# Antibody variants against a PepSY-like protein

The target is a putative beta-lactamase-inhibitor-like, PepSY-like protein from Sphingobacteriaceae.

Target sequence: MMKNTFKILPALLLFSASLHASPPNRFDEEVVMSTTLFDHKPVVQVSLPKTALAFIQKHFGKTAVREVKAKKSPTPQGTFYEVKLADDTEIDFGKAGNWIEAKAEEPNKLPTSFFPGAIQAYLKKKFSGIGVESIDKSAAGYKLELTNDTKLYFNANGGFLRKKK

Starting antibody Fv, numbered sequentially along each chain: VH: QVQLVQSGAEVKKPGSSVKVSCKASGYTFTDYFLHWVRQAPGQGLEWMGIILPTLRLIYYNQRFKGRVTITADESTSTAYMELSSLRSEDTAVYYCARDDTVADTILYWGQGTLVTVSS VL: DIVMTQTPLSLSVTPGQPASISCRSSQSVENSEGNTMLHWYLQKPGQSPQLLIYKVSNRLSGVPDRFSGSGSGTDFTLKISRVEAEDVGVYYCMQSLTALSTFGQGTKLEIK

All structures and binding outcomes here are computed, and none has been tested by experiment.

## Heavy-chain phenylalanine 33 to serine

Problem: What does removing this CDR-H1 ring do?

Solution: The variant ranks level with the start, which remains the baseline. Serine gives up packing against target Lys50, Leu53 and Gln57, while light-chain Ser96 meets Lys50 in a shifted pose, perhaps compensating.

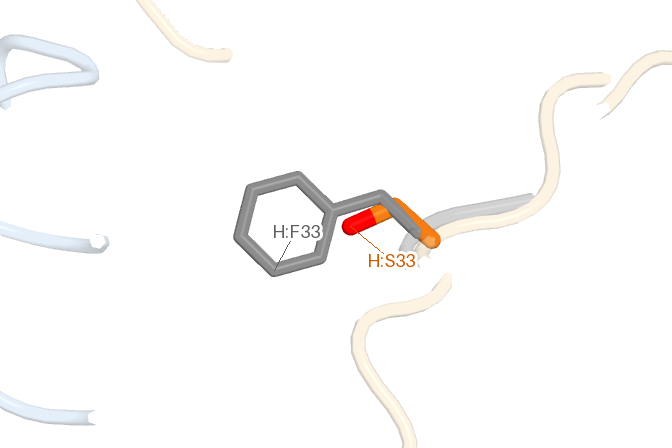
Heavy-chain phenylalanine 33 to serine, with the old side chain gray and the new orange; target residues, otherwise blue, are too distant to appear. Each close-up shows one of several predicted models, with close polar atoms joined by dashes; a bond that most other predictions lack is treated as absent in the text.

## Heavy-chain arginine 56 to tyrosine; light-chain leucine 97 to tyrosine and leucine 100 to asparagine

Problem: How do these CDR-H2 and CDR-L3 changes fare together?

Solution: The calculation shows no clear preference, so the baseline stays. Heavy-chain Tyr56 still touches target Ala64. Light-chain Tyr97 and Asn100 add hydrogen bonds to target Lys95 and Ser47, respectively, but light-chain Thr98 loses its bond to Ser47. Gains and losses may cancel.

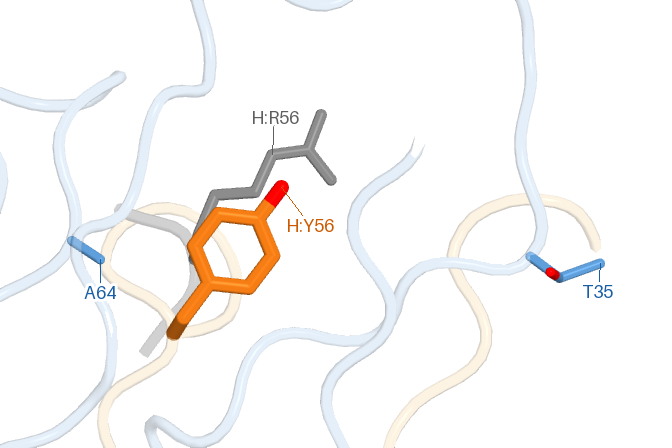
Heavy-chain arginine 56 to tyrosine, beside target Thr35 and Ala64.

## Light-chain threonine 98 to methionine

Problem: What follows from a longer, nonpolar side chain in CDR-L3?

Solution: The variant ranks higher and becomes the baseline. Threonine hydrogen-bonds to target Ser47 and rests against Leu48 and Pro49; methionine lies along all three. Its flexible, hydrophobic chain may suit this loop well enough to outweigh the lost bond, and the light-chain Leu100 backbone now bonds to Ser47.

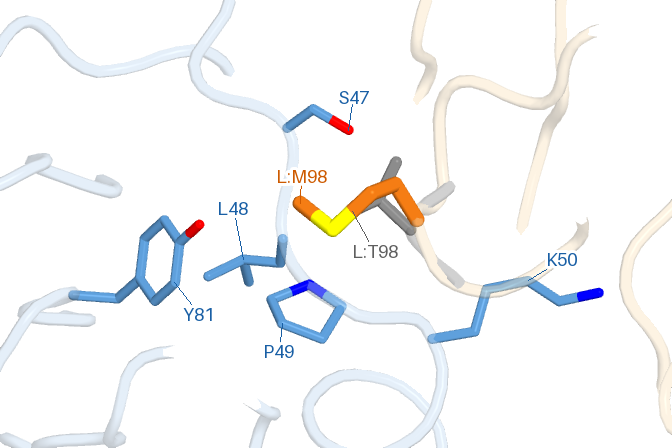
Light-chain threonine 98 to methionine, with target Ser47, Leu48 and Pro49.

## Light-chain leucine 97 to valine

Problem: Does shortening this CDR-L3 residue matter?

Solution: The rank barely moves, and leucine stays. Both residues bond to target Lys50 backbone to backbone, which requires no particular side chain.

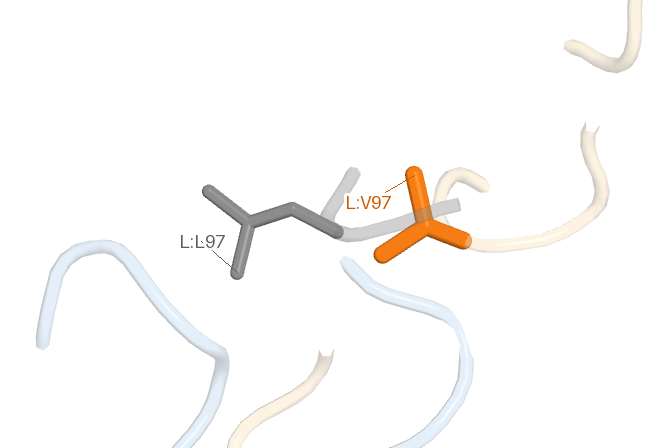
Light-chain leucine 97 to valine, with no target residue near enough to draw.

## Light-chain serine 96 to glutamine

Problem: How does a longer polar residue fare here in CDR-L3?

Solution: It is comparable by the score, leaving the baseline unchanged. Despite its reach, glutamine only grazes target Lys50, as serine does.

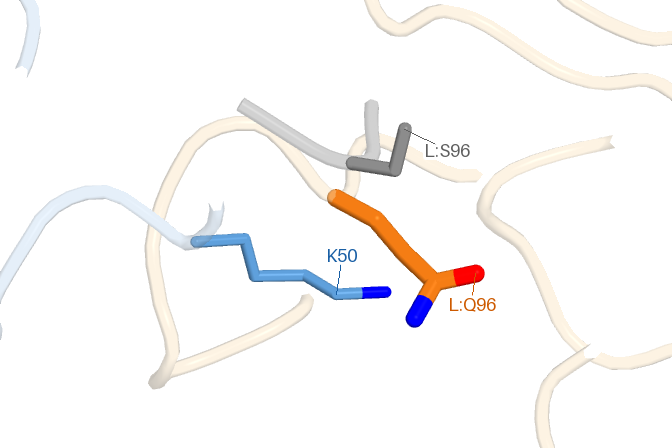
Light-chain serine 96 to glutamine, near target Lys50.

## Heavy-chain tyrosine 32 to phenylalanine

Problem: What happens without this CDR-H1 hydroxyl?

Solution: Predicted stability is much the same, so tyrosine remains. It only brushes target Gln57, and phenylalanine makes no lasting contact, suggesting little is at stake.

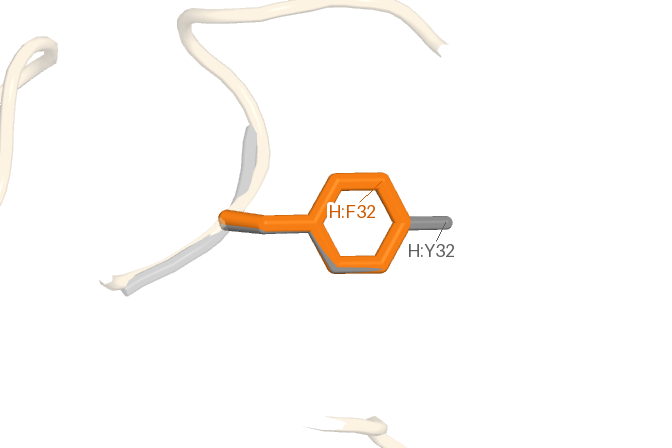
Heavy-chain tyrosine 32 to phenylalanine, with no target residue within drawing range.

## Light-chain leucine 97 to phenylalanine

Problem: What does a plain aromatic ring do at this CDR-L3 position?

Solution: It is predicted to stabilize the complex and joins the baseline. Phenylalanine keeps the backbone bond to target Lys50 and adds packing against target Pro49 and Ala96. The fit of this particular ring against those nonpolar residues may explain the gain. Heavy-chain Asp104 also recovers a backbone bond to Lys50.

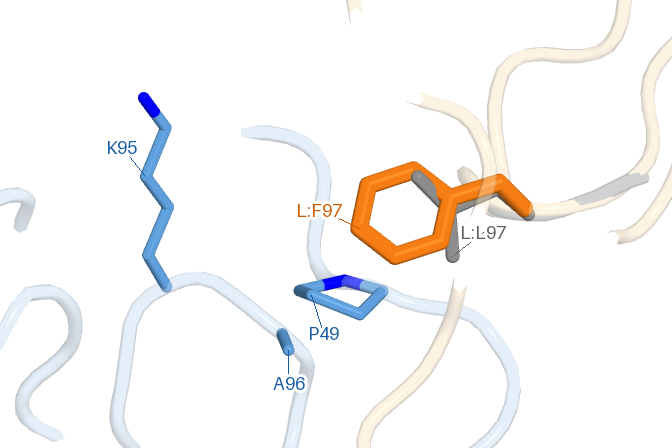
Light-chain leucine 97 to phenylalanine, among target Pro49, Lys95 and Ala96.

## Heavy-chain threonine 101 to leucine; light-chain glutamate 33 to tyrosine and alanine 99 to serine

Problem: How does this combination across CDR-H3, CDR-L1 and CDR-L3 compare?

Solution: It ranks lower and is dropped. Light-chain Tyr33 settles against target Thr51, and light-chain Ser99 adds hydrogen bonds to target Ser47 and Leu48. In the heavy chain, position 101 still makes no steady contact, while Thr54 leaves target Gly61 and Asp104 loses its bond to target Lys50. New polar contacts may not repay the cost of shedding water, but no single change can be blamed.

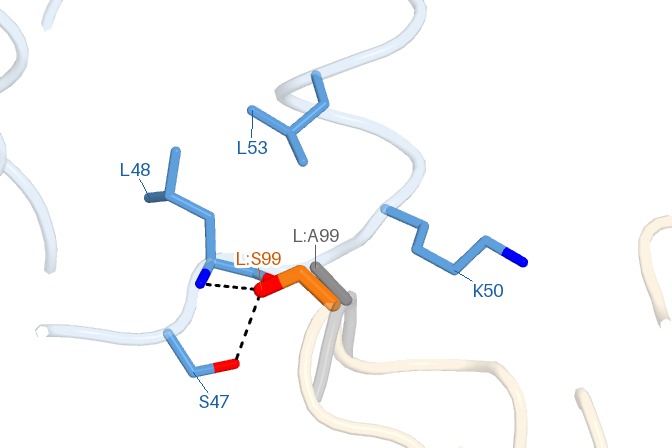
Light-chain alanine 99 to serine, with target Ser47, Leu48, Lys50 and Leu53.

## Light-chain alanine 99 to glutamine

Problem: What is the effect of glutamine alone at this CDR-L3 site?

Solution: The variant is far inferior by the score, so alanine stays. Its backbone pairing with target Leu48 gives way to a side-chain hydrogen bond, and glutamine presses against target Lys50 and Leu53. Heavy-chain backbone bonds to target Gln57 and Lys50 disappear. The extra bulk probably pushes the loop out of register.

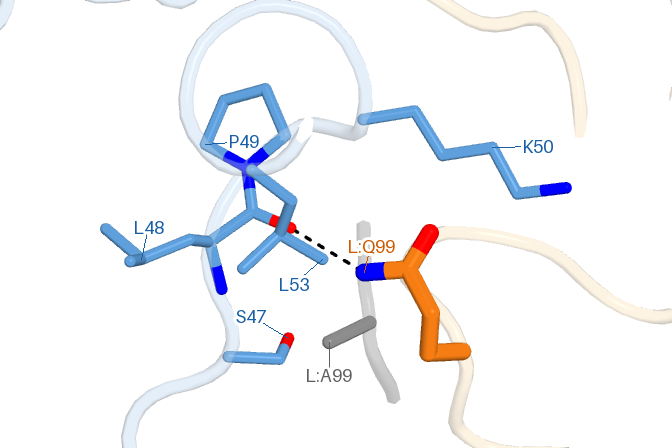
Light-chain alanine 99 to glutamine, beside target Leu48, Lys50 and Leu53.

## Heavy-chain arginine 56 to glycine

Problem: What does deleting this CDR-H2 side chain do?

Solution: The two designs rank about equally, and the baseline holds. Arginine's contacts with target Phe38 and Ala64 vanish, so they appear to contribute little.

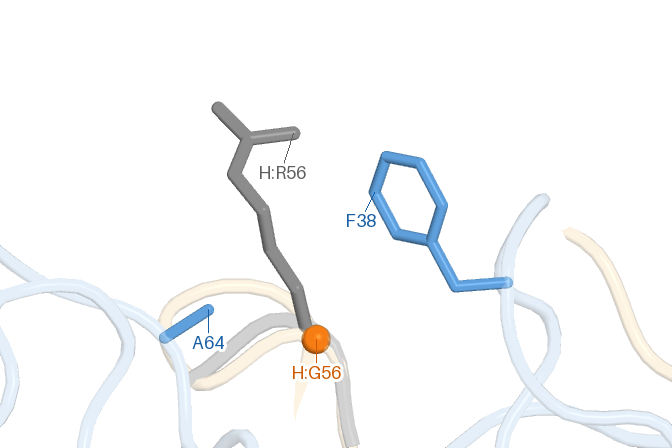
Heavy-chain arginine 56 to glycine, near target Phe38 and Ala64.

## Heavy-chain aspartate 99 to leucine

Problem: How does exchanging charge for hydrophobicity in CDR-H3 turn out?

Solution: The change is predicted to destabilize the complex and is set aside. Aspartate forms a salt bridge with target Lys50. Leucine touches that lysine but cannot balance its charge, which likely explains the loss.

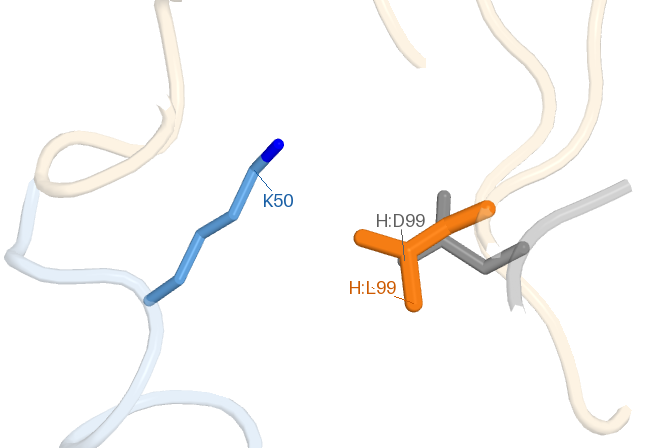
Heavy-chain aspartate 99 to leucine, next to target Lys50.

## Heavy-chain proline 53 to isoleucine; light-chain glutamate 30 to leucine and asparagine 31 to aspartate

Problem: Where does this CDR-H2 and CDR-L1 variant rank?

Solution: Superior by the score, it carries all three changes into the baseline. Heavy-chain position 53 and light-chain position 30 still only skim the target, and light-chain Asp31 meets target Thr51 as asparagine does. Light-chain Ser32 gains contact with target Gly97, but these small differences neither explain the result nor single out a change.

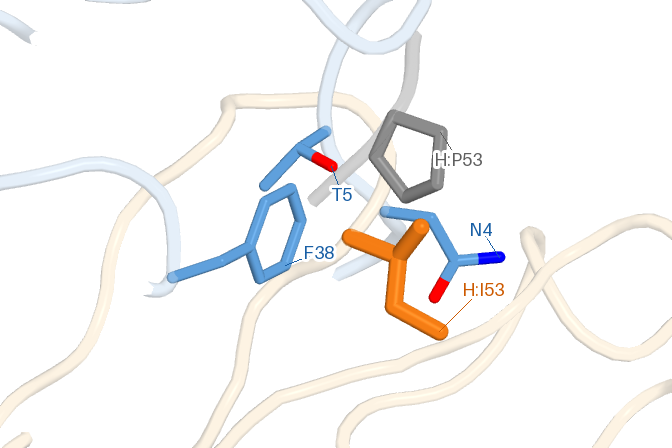
Heavy-chain proline 53 to isoleucine, with target Asn4, Thr5 and Phe38.

## Light-chain phenylalanine 97 to tryptophan

Problem: What comes of enlarging this CDR-L3 ring?

Solution: Tryptophan is disfavored by the calculation, so phenylalanine remains. Contacts with target Pro49, Lys50 and Ala96 persist, but light-chain Ser32 loses its packing against target Gly97 and its bond to target Asn98. The larger ring may disturb neighboring CDR-L1.

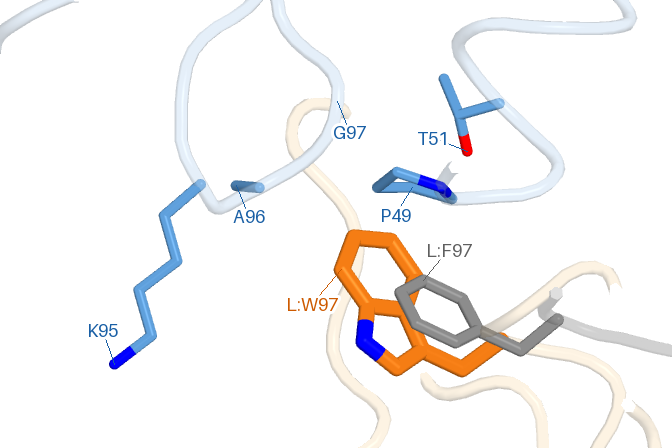
Light-chain phenylalanine 97 to tryptophan, among target Pro49, Ala96 and Gly97.

## Heavy-chain leucine 57 to phenylalanine

Problem: How does an aromatic residue fare here in CDR-H2?

Solution: The calculation favors it, making this the baseline. Leucine contacts target Val65, whereas phenylalanine reaches target Leu48 and Leu53. Heavy-chain Leu55 also gains contact with Leu53 as heavy-chain Leu52 moves from there to target Gln57. The broad ring plausibly covers this hydrophobic patch more fully.

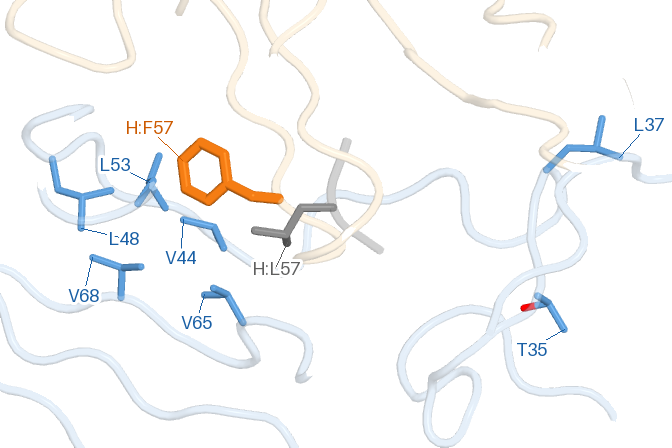
Heavy-chain leucine 57 to phenylalanine, with target Leu48, Leu53 and Val65.

## Heavy-chain threonine 54 to alanine

Problem: Does trimming this CDR-H2 residue alter the ranking?

Solution: Not appreciably, and threonine is kept. Either residue touches target Lys62. Heavy-chain Thr30 and Asp31 gain a hydrogen bond and a salt bridge to that lysine, respectively, without evident benefit.

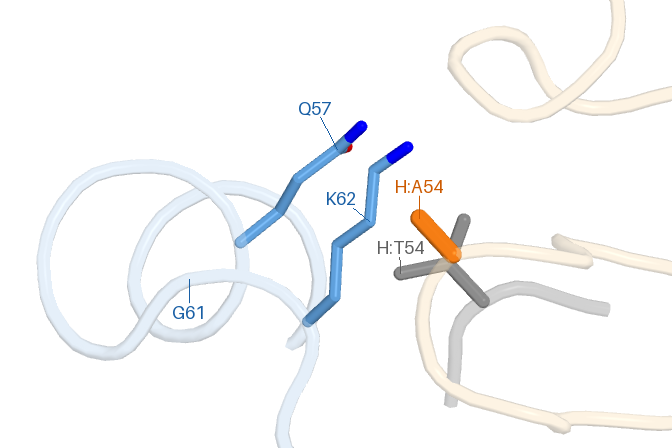
Heavy-chain threonine 54 to alanine, near target Gln57, Gly61 and Lys62.

## Heavy-chain leucine 55 to glutamate

Problem: What does a negative charge do at this CDR-H2 position?

Solution: The variant ranks far lower, and leucine stays. Leucine nestles against target Leu53, Ile56 and Gln57 on a helix and against Val65, with which it also pairs backbones. Glutamate loses all of this, probably because a carboxylate is costly to bury on a largely nonpolar surface.

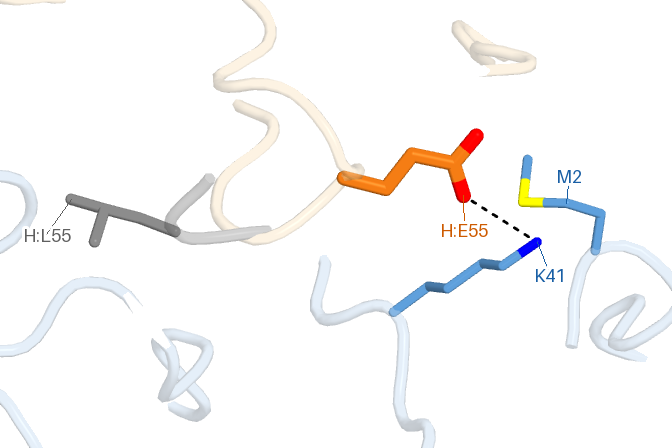
Heavy-chain leucine 55 to glutamate, with target Met2 and Lys41.

## What this target wants from a binder

The best design overall ranks far higher than the start: VH: QVQLVQSGAEVKKPGSSVKVSCKASGYTFTDYFLHWVRQAPGQGLEWMGIILITLRFIYYNQRFKGRVTITADESTSTAYMELSSLRSEDTAVYYCARDDTVADTILYWGQGTLVTVSS VL: DIVMTQTPLSLSVTPGQPASISCRSSQSVLDSEGNTMLHWYLQKPGQSPQLLIYKVSNRLSGVPDRFSGSGSGTDFTLKISRVEAEDVGVYYCMQSFMALSTFGQGTKLEIK

It carries heavy-chain Ile53 and Phe57, with light-chain Leu30, Asp31, Phe97 and Met98.

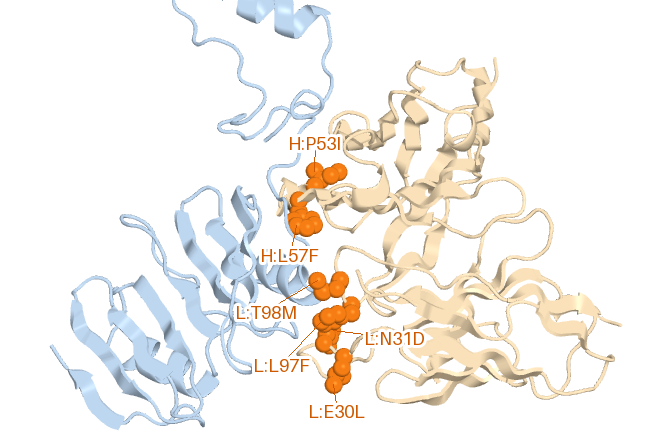
The whole final complex, with the target pale blue, the binder pale orange and side chains that differ from the start as orange spheres.

In the heavy chain, the predictions favor hydrophobic Leu55 and Phe57 over the patch formed by target Leu48, Leu53, Ile56 and Val65, plus acidic Asp99 opposite target Lys50.

In the light chain, they favor flexible Met98 along target Ser47 to Pro49, Phe97 against target Pro49 and Ala96, and small Ala99 pairing backbones with target Leu48. Light-chain Leu30 and Asp31 and heavy-chain Ile53 are supported only as a group.

The predictions argue against glutamate at heavy-chain 55, a nonpolar replacement at heavy-chain 99, bulk at light-chain 99 and a ring as large as tryptophan at light-chain 97. Heavy-chain positions 32, 33, 54 and 56 and light-chain 96 tolerate the changes tried. Overall, well-fitted nonpolar packing appears more dependable here than added hydrogen bonds.